Engineer: The target is a zinc finger DksA/TraR C4-type domain-containing protein from Streptomyces.

Target sequence: MVNQQIIGDPGTRLSPEDLAALRENLREQRLFREEQLRRITARPTGDGPEPGRGTAERTEVAVRLAASARMVLADVEAALDRMDEGTYGSCHLCRGPVARERLLIVPQARYCARCQQVREAGR

Starting minibinder sequence: GALLKLHLAHEKLQKKAIDNKKDAEKYFKEFLEKAKEAKKKVDPDSQEIIDAMILLFSNFYNFIKKHQ

Folding the sequences together gives this model.
């Protein structure tokens, strides 16, 4: 009742239908990332005990993909939590609205586009 | 190697698609061509990893396409 989603200023407004679609998209992404992680991490290292050139490279890429999937999965789960809490759509850094257009592409986003750029530049 | 090179291209092309959503289809098709060439050069287990990259980009592209 009082824990409605916080929707930004005019022009970035998320309708109830937008929020429902974004929640479903986030749930689909969660399932997809869980499946991806299961396929990547369920594989034994290589196709036997023999470490080959392809095995080492395959392991490195699998580790990188798994790490990326885990980061996205954590962000997806946190975004679903924000929807439940009524705080979805607020930038974690500046507290301003995350643009509707950005959320429609990256529904798990924590930062508005500007703050995301600041984070990447400050690495 | 061919697999790592493809992975780096995967990251680069996804970033371009995010930054230039009107061109997302172009970047997805570019990745698919690179993936096809890479699959010819790698063992079947590595081909599975390439398939995972393709599925990941396809899922991302579908999200972008829904908003055009």
């Amino acid at each position: 009742m009082v824990n409605q989603q916080i929707i930004g200023d005019p022009g970035t407004r998320l309708s109830p239908e937008d929020l429902a679609a974004l929640r479903e998209n986030l749930r689909e992404q969660r399932l997809f990332r869980e499946e991806q992680l299961r396929r990547i991490t369920a594989r034994p290292t290589g196709d036997g005990p023999e470490p080959g050139r392809g095995t080492a490279e395959r392991t490195e890429v699998a580790v990188r993909l798994a790490a990326s999937a885990r980061m996205v999965l954590a962000d997806v789960e946190a975004a679903l939590d924000r929807m439940d809490e009524g705080t979805y759509g607020s930038c974690h850094l500046c507290r301003g609205p995350v643009a509707r257009e950005r959320l429609l592409i990256v529904p798990q986003a924590r930062y508005c586009a500007r703050c995301q750029q600041v984070r990447e530049a400050g690495r | 190697g061919a697999l790592l090179k493809l992975h780096l291209a995967h990251e680069k092309l996804q970033k371009k698609a995010i930054d230039n959503k009107k061109d997302a289809e172009k970047y997805f098709k570019e990745f698919l061509e690179k993936a096809k060439e890479a699959k010819k050069k790698v063992d079947p287990d590595s081909q599975e990893i390439i398939d995972a990259m393709i599925l990941l980009f396809s899922n991302f592209y579908n999200f972008i396409k829904k908003h055009q």

All structures and outcomes here are computed predictions rather than laboratory measurements.

The first candidate is D45W. Binder D45, in helix 3, rests against target R58, near the like charge of target D47. How does it fare?

Analyst: It ranks lower than the starting design. No reliable binding pose emerges, so contacts cannot explain the result.

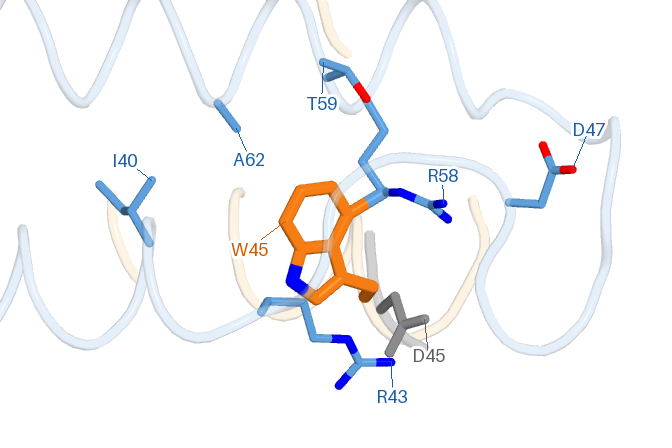
D45W is shown with the old side chain gray, the new one orange, and target residues including R43, D47 and R58 blue. In every panel, a dashed line is a polar contact in that particular model; some don't hold up in repeat predictions, and the text doesn't count them.

Engineer: What about L4F+I49V? Binder L4, in helix 1, touches target E57, V61 and R64, with a backbone hydrogen bond to E57. Binder I49, in helix 3, meets target R58.

Analyst: The pair is predicted to be neutral. Both replacements keep those contacts, suggesting some tolerance for hydrophobic side chains of different sizes.

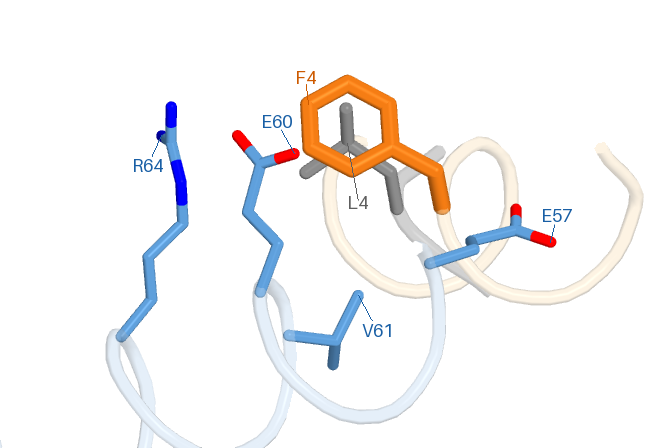
L4F is shown beside target E57, V61 and R64.

Engineer: Binder H7, in helix 1, lies against target V61, R64 and L65. What does H7F do?

Analyst: It ranks about the same. Phenylalanine touches the same residues, so either ring seems to serve. Elsewhere, binder A52 gains a backbone hydrogen bond to target Q36 and binder F63 reaches target I105, while binder E48 loses its salt bridge to target R43.

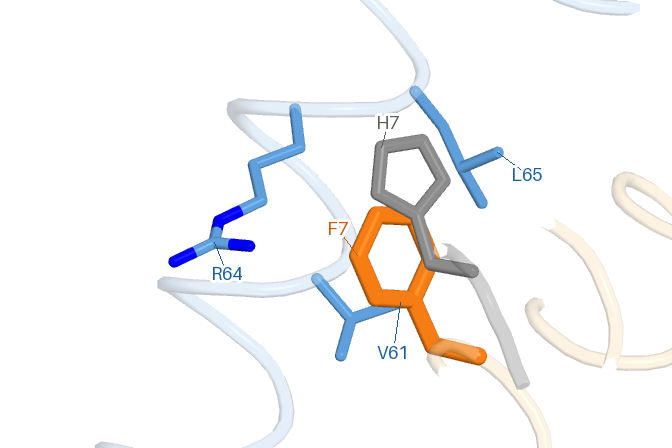
H7F appears with target V61, R64 and L65.

Engineer: And L55F? Binder L55, in helix 3, only grazes target R39.

Analyst: The calculation has no real preference. The ring settles against target F32 and Q36, but that extra contact apparently adds little.

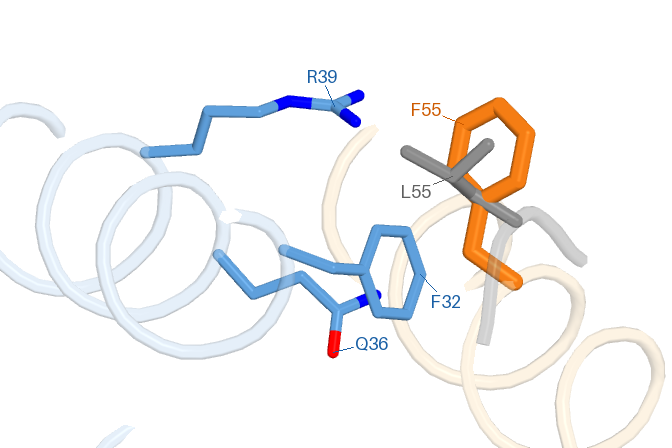
L55F is drawn with target F32, Q36 and R39.

Engineer: Binder L3, in helix 1, contacts target E57, R58 and V61, and its backbone hydrogen-bonds to E57. How does L3H compare?

Analyst: It underperforms in silico, so the starting design stays. The pose is too uncertain to interpret, though a polar ring may be a poor substitute for leucine beside target V61.

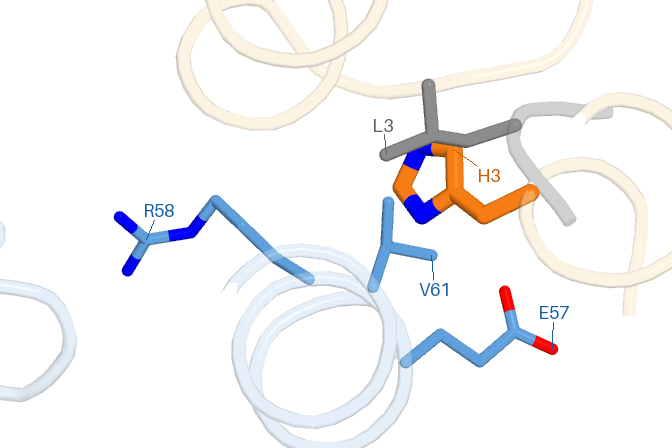
L3H is shown near target E57, R58 and V61.

Engineer: Binder A52, in helix 3, has no consistent contact with the target. What happens with A52I?

Analyst: It ranks far higher and becomes the best design so far. Isoleucine reaches target R39 and I40, probably covering nonpolar surface that alanine is too short to touch. Binder E48 also gains a salt bridge to target R39, and binder N59 a hydrogen bond to target Q29.

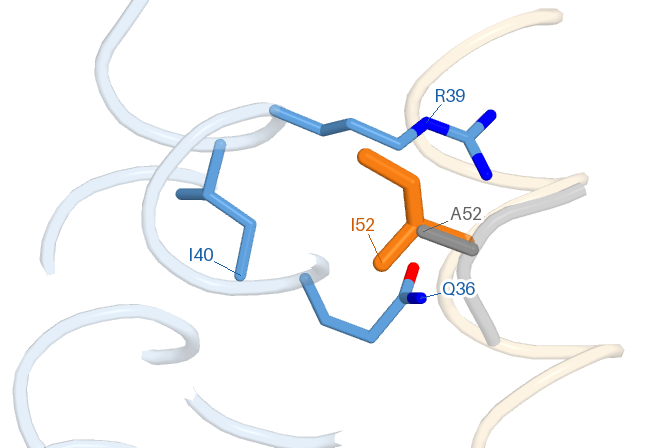
A52I appears beside target Q36, R39 and I40.

Engineer: On that design, what about D45A+N59L? Binder D45 touches target R58, while binder N59, also in helix 3, bonds to target Q29 and leans on target F32.

Analyst: The pair is strongly disfavored by the calculation. Contacts with target R58 and F32 persist, but the Q29 hydrogen bond and the salt bridge to target R39 disappear. New contacts, including a salt bridge from binder K66 to target E28, do not compensate. Losing the asparagine amide may be the cause, though this candidate cannot separate the edits.

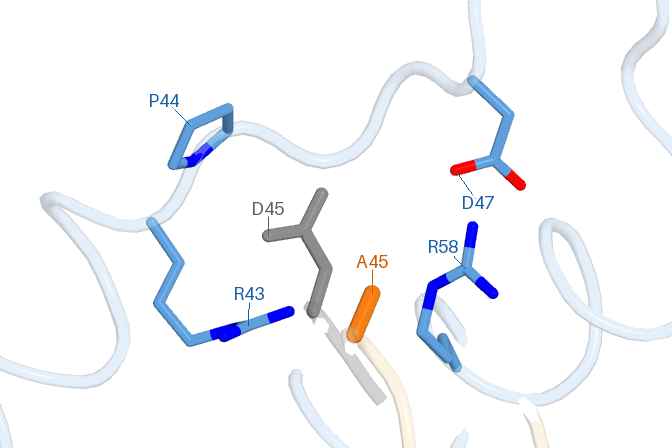
D45A is drawn with target R43, D47 and R58.

Engineer: How about L4K+I52Y? Binder L4 now touches target E57 and V61, and binder I52 sits against target R39 and I40.

Analyst: This is predicted to be deleterious. Lysine forms a salt bridge with target E60, but leaves V61 and approaches the positive R64. Tyrosine contacts target Q36, I40 and L65, leaving R39, which also loses its salt bridge to binder E48. Charge repulsion, the bulky ring or both could be responsible.

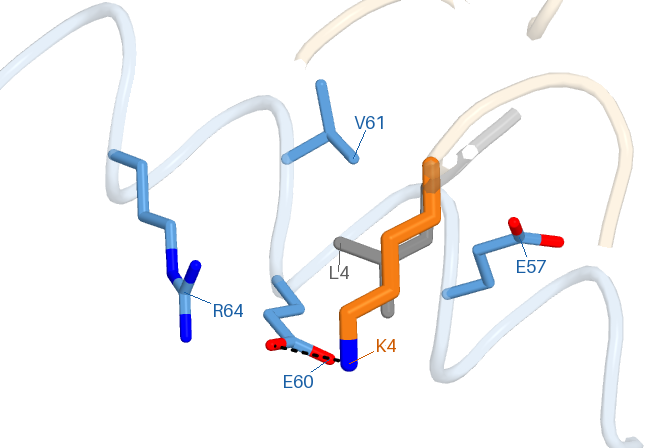
L4K is shown among target E57, E60, V61 and R64.

Engineer: Binder I49 rests on target R58. What does I49D give?

Analyst: It underperforms in silico by a wide margin. Aspartate forms salt bridges with target R43 and R58, but binder D43 loses its bridge to R58, and binder E48 and I52 lose their hold on target R39. The new charge seems to disrupt existing pairings while removing nonpolar packing.

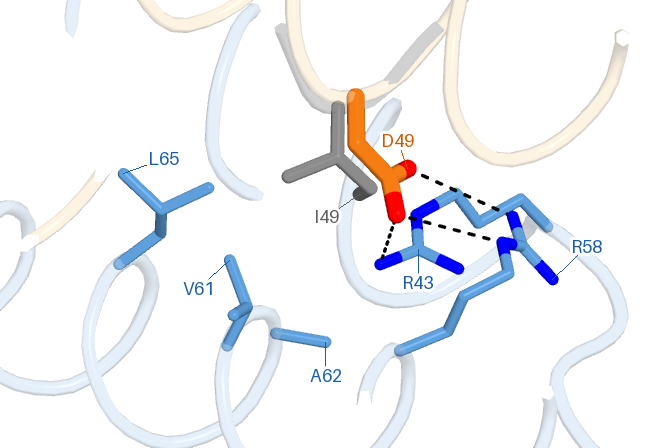
I49D appears with target R43, R58 and V61.

Engineer: Next is L3I+L8F, both in helix 1. Binder L3 lies against target E57, R58 and V61, while binder L8 just brushes target R64.

Analyst: The ranking is essentially unchanged. Isoleucine keeps that packing, and phenylalanine finds no steady partner. The backbone hydrogen bonds from binder positions 3 and 4 to target E57 vanish, along with some neighboring packing, so they appear dispensable here.

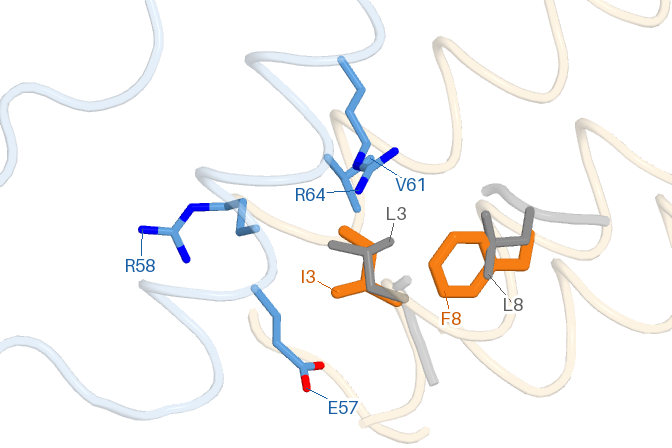
L3I+L8F is drawn with target E57, R58, V61 and R64.

Engineer: Binder L56, in helix 3, contacts target F32 and Q36. What about L56D?

Analyst: It is predicted to be neutral. Aspartate makes a salt bridge with target R33 and a hydrogen bond to Q36, which plausibly offset the lost packing.

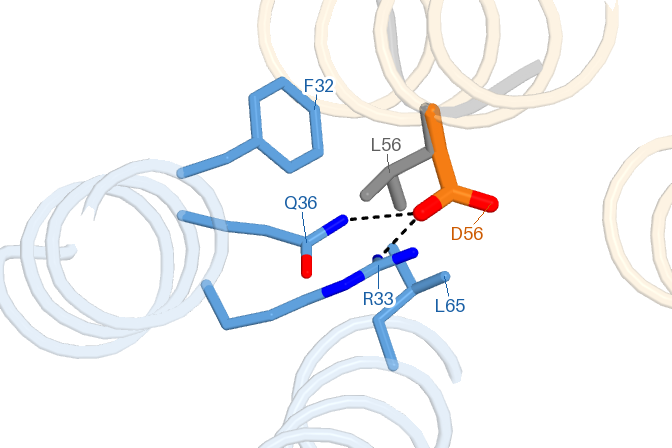
L56D is shown beside target F32, R33 and Q36.

Engineer: And F60I? Binder F60, in helix 3, makes only glancing contact with target I105.

Analyst: It outperforms the best design so far in silico and is carried forward with A52I. Isoleucine only skims target R33, but binder I64 now meets target I105. The benefit may be indirect, with the smaller side chain letting the helix settle.

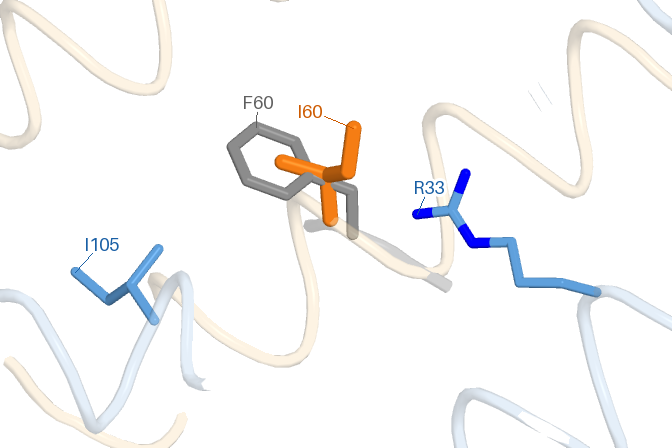
F60I appears with target R33 and I105.

Engineer: Binder L55 now lightly touches target F32, Q36 and R39. How does L55K fare?

Analyst: The calculation disfavors it. Lysine lies against target F32 but brings its positive charge near R39, and binder N59 loses its hydrogen bond to target Q29. Either could contribute.

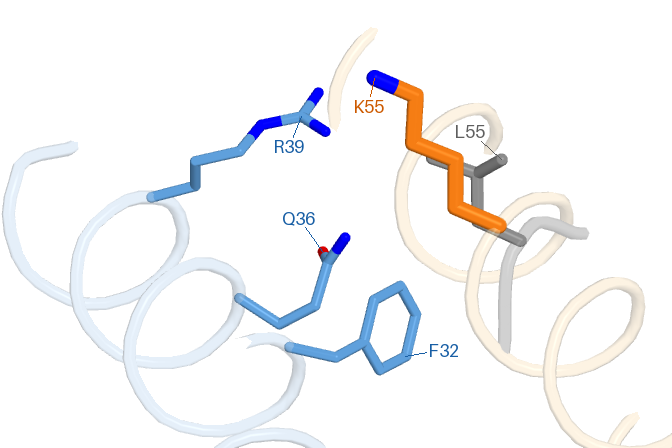
L55K is drawn near target F32, Q36 and R39.

Engineer: What about I52Q, where the binder's isoleucine covers target R39 and I40?

Analyst: It ranks far lower. Glutamine still touches target R39 but loses I40, and the salt bridge from binder E48 to target R39 goes too. Together with the alanine and tyrosine variants, this suggests a preference for a medium-sized aliphatic side chain reaching both residues.

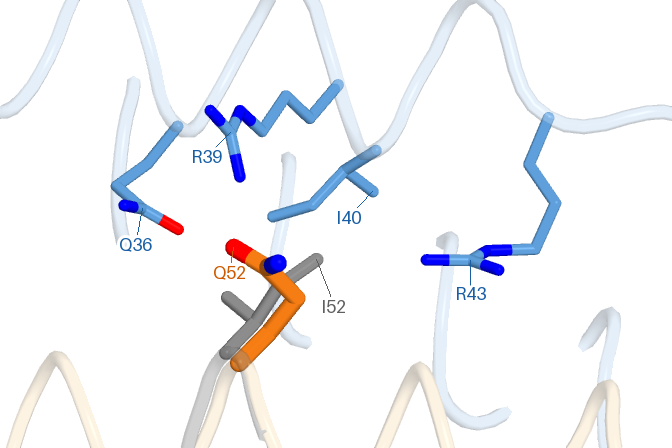
I52Q is shown with target Q36, R39, I40 and R43.

Engineer: Binder F63, in helix 3, sits on target N25 and Q29. What does F63W do?

Analyst: It is predicted to be deleterious. Tryptophan keeps target N25 but trades Q29 for E28, and binder E48 loses its bridge to target R39. The larger ring may fit less well.

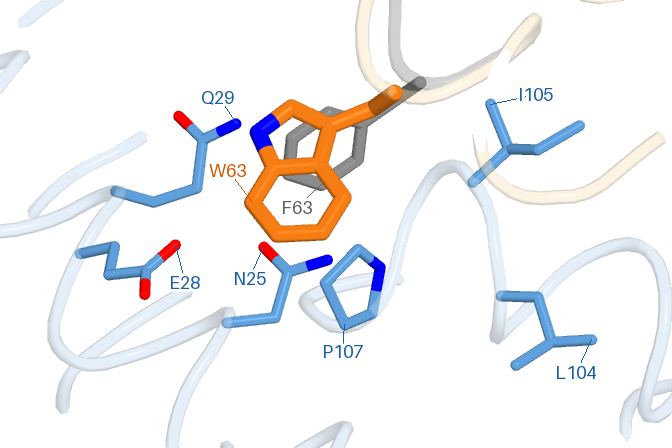
F63W appears beside target N25, E28 and Q29.

Engineer: What about D45A alone? Binder D45 now touches target R43 and R58, with a backbone hydrogen bond to R43.

Analyst: It ranks level with the best design so far. Alanine keeps only the target R58 contact, so aspartate seems unnecessary. That points to N59L as the likely problem in D45A+N59L, although that candidate lacks F60I.

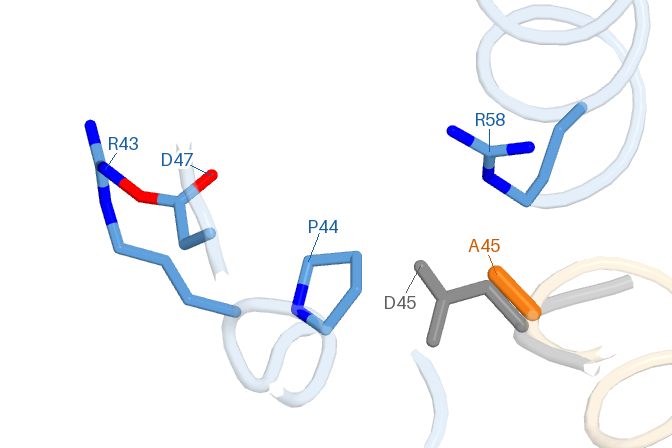
D45A is shown near target R43, P44, D47 and R58.

Engineer: And L56E? Binder L56 currently contacts target F32, R33 and Q36.

Analyst: It is neither favored nor disfavored, and leucine stays. Glutamate lies against target F32 and R33, forming a salt bridge to R33 and a hydrogen bond to Q36. As with aspartate, polar contacts seem an even trade.

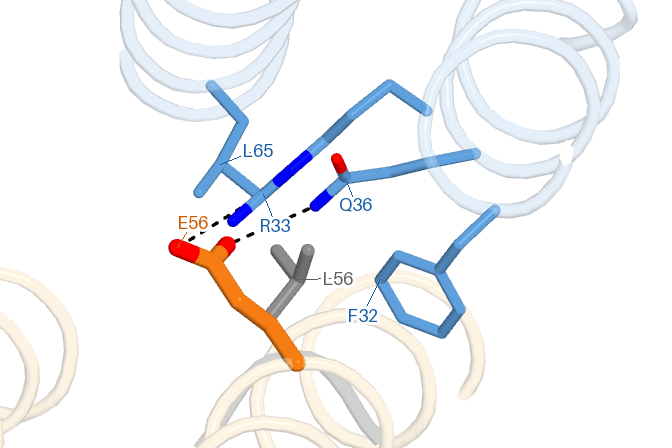
L56E is drawn with target F32, R33 and Q36.

Engineer: How does K21P+L55N compare? Binder K21, in a loop, touches target I105, and binder L55 grazes target F32, Q36 and R39.

Analyst: The pair is predicted to be beneficial, and both edits join the best design so far. Proline keeps the target I105 contact, while asparagine rests on target F32 and hydrogen-bonds to Q36. A stiffer loop, the new bond or both may help, but neither edit is isolated.

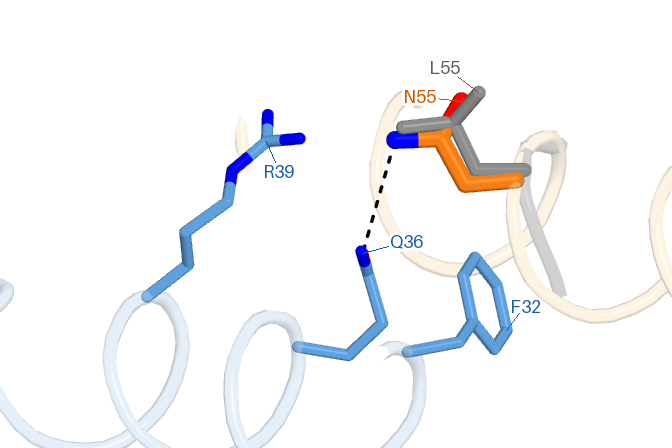
L55N appears with target F32, Q36 and R39.

Engineer: Binder N55 has that contact with target F32 and that bond to target Q36. What happens with N55K?

Analyst: The calculation strongly disfavors it. Lysine keeps target F32 but loses the Q36 bond, and the pose shifts. Binder I52 and N59 find new partners, while binder L3 detaches from target E57 and R58. Both lysine candidates at this position rank lower, suggesting that a long, positive side chain suits this arginine-rich target helix poorly.

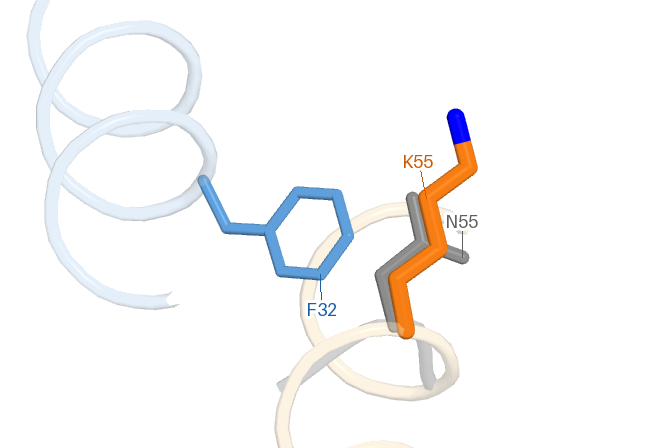
N55K is shown with target F32, the old binder overlaid on the new pose.

Engineer: Which design is best overall?

Analyst: The one carrying K21P+A52I+L55N+F60I, which ranks far higher than the start and has a confidently predicted interface.

Final sequence: GALLKLHLAHEKLQKKAIDNPKDAEKYFKEFLEKAKEAKKKVDPDSQEIIDIMINLFSNIYNFIKKHQ

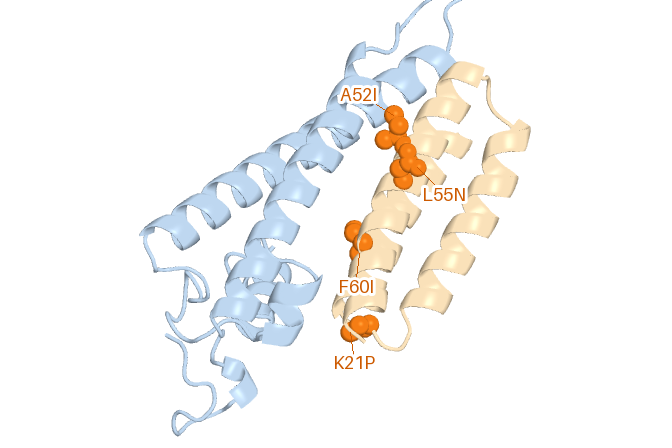
The final complex shows the target in pale blue, the binder in pale orange, and the side chains that differ from the start as orange spheres.

Engineer: What does this target want from a binder?

Analyst: The predictions favor nonpolar packing supported by specific polar contacts. In helix 1, binder L3, L4 and H7 cover the surface around target V61. Position 3 appears to prefer an aliphatic residue, while 4 and 7 accept phenylalanine.

In helix 3, the clearest preference is isoleucine at 52, against target R39 and I40. The predictions also favor an aliphatic residue at 49, with binder D43 and E48 pairing with target R58 and R39. Further along, they favor isoleucine at 60, phenylalanine at 63 and probably asparagine at 59, bonded to target Q29. Asparagine at 55, bonded to target Q36, is favored together with proline at 21. Binder position 45 tolerates alanine, and 56 accepts either acidic residue.

The calculations argue against histidine at binder position 3, tryptophan at 45 or 63, glutamine at 52, lysine at 55, and aspartate at 49, where new salt bridges come at the expense of existing contacts.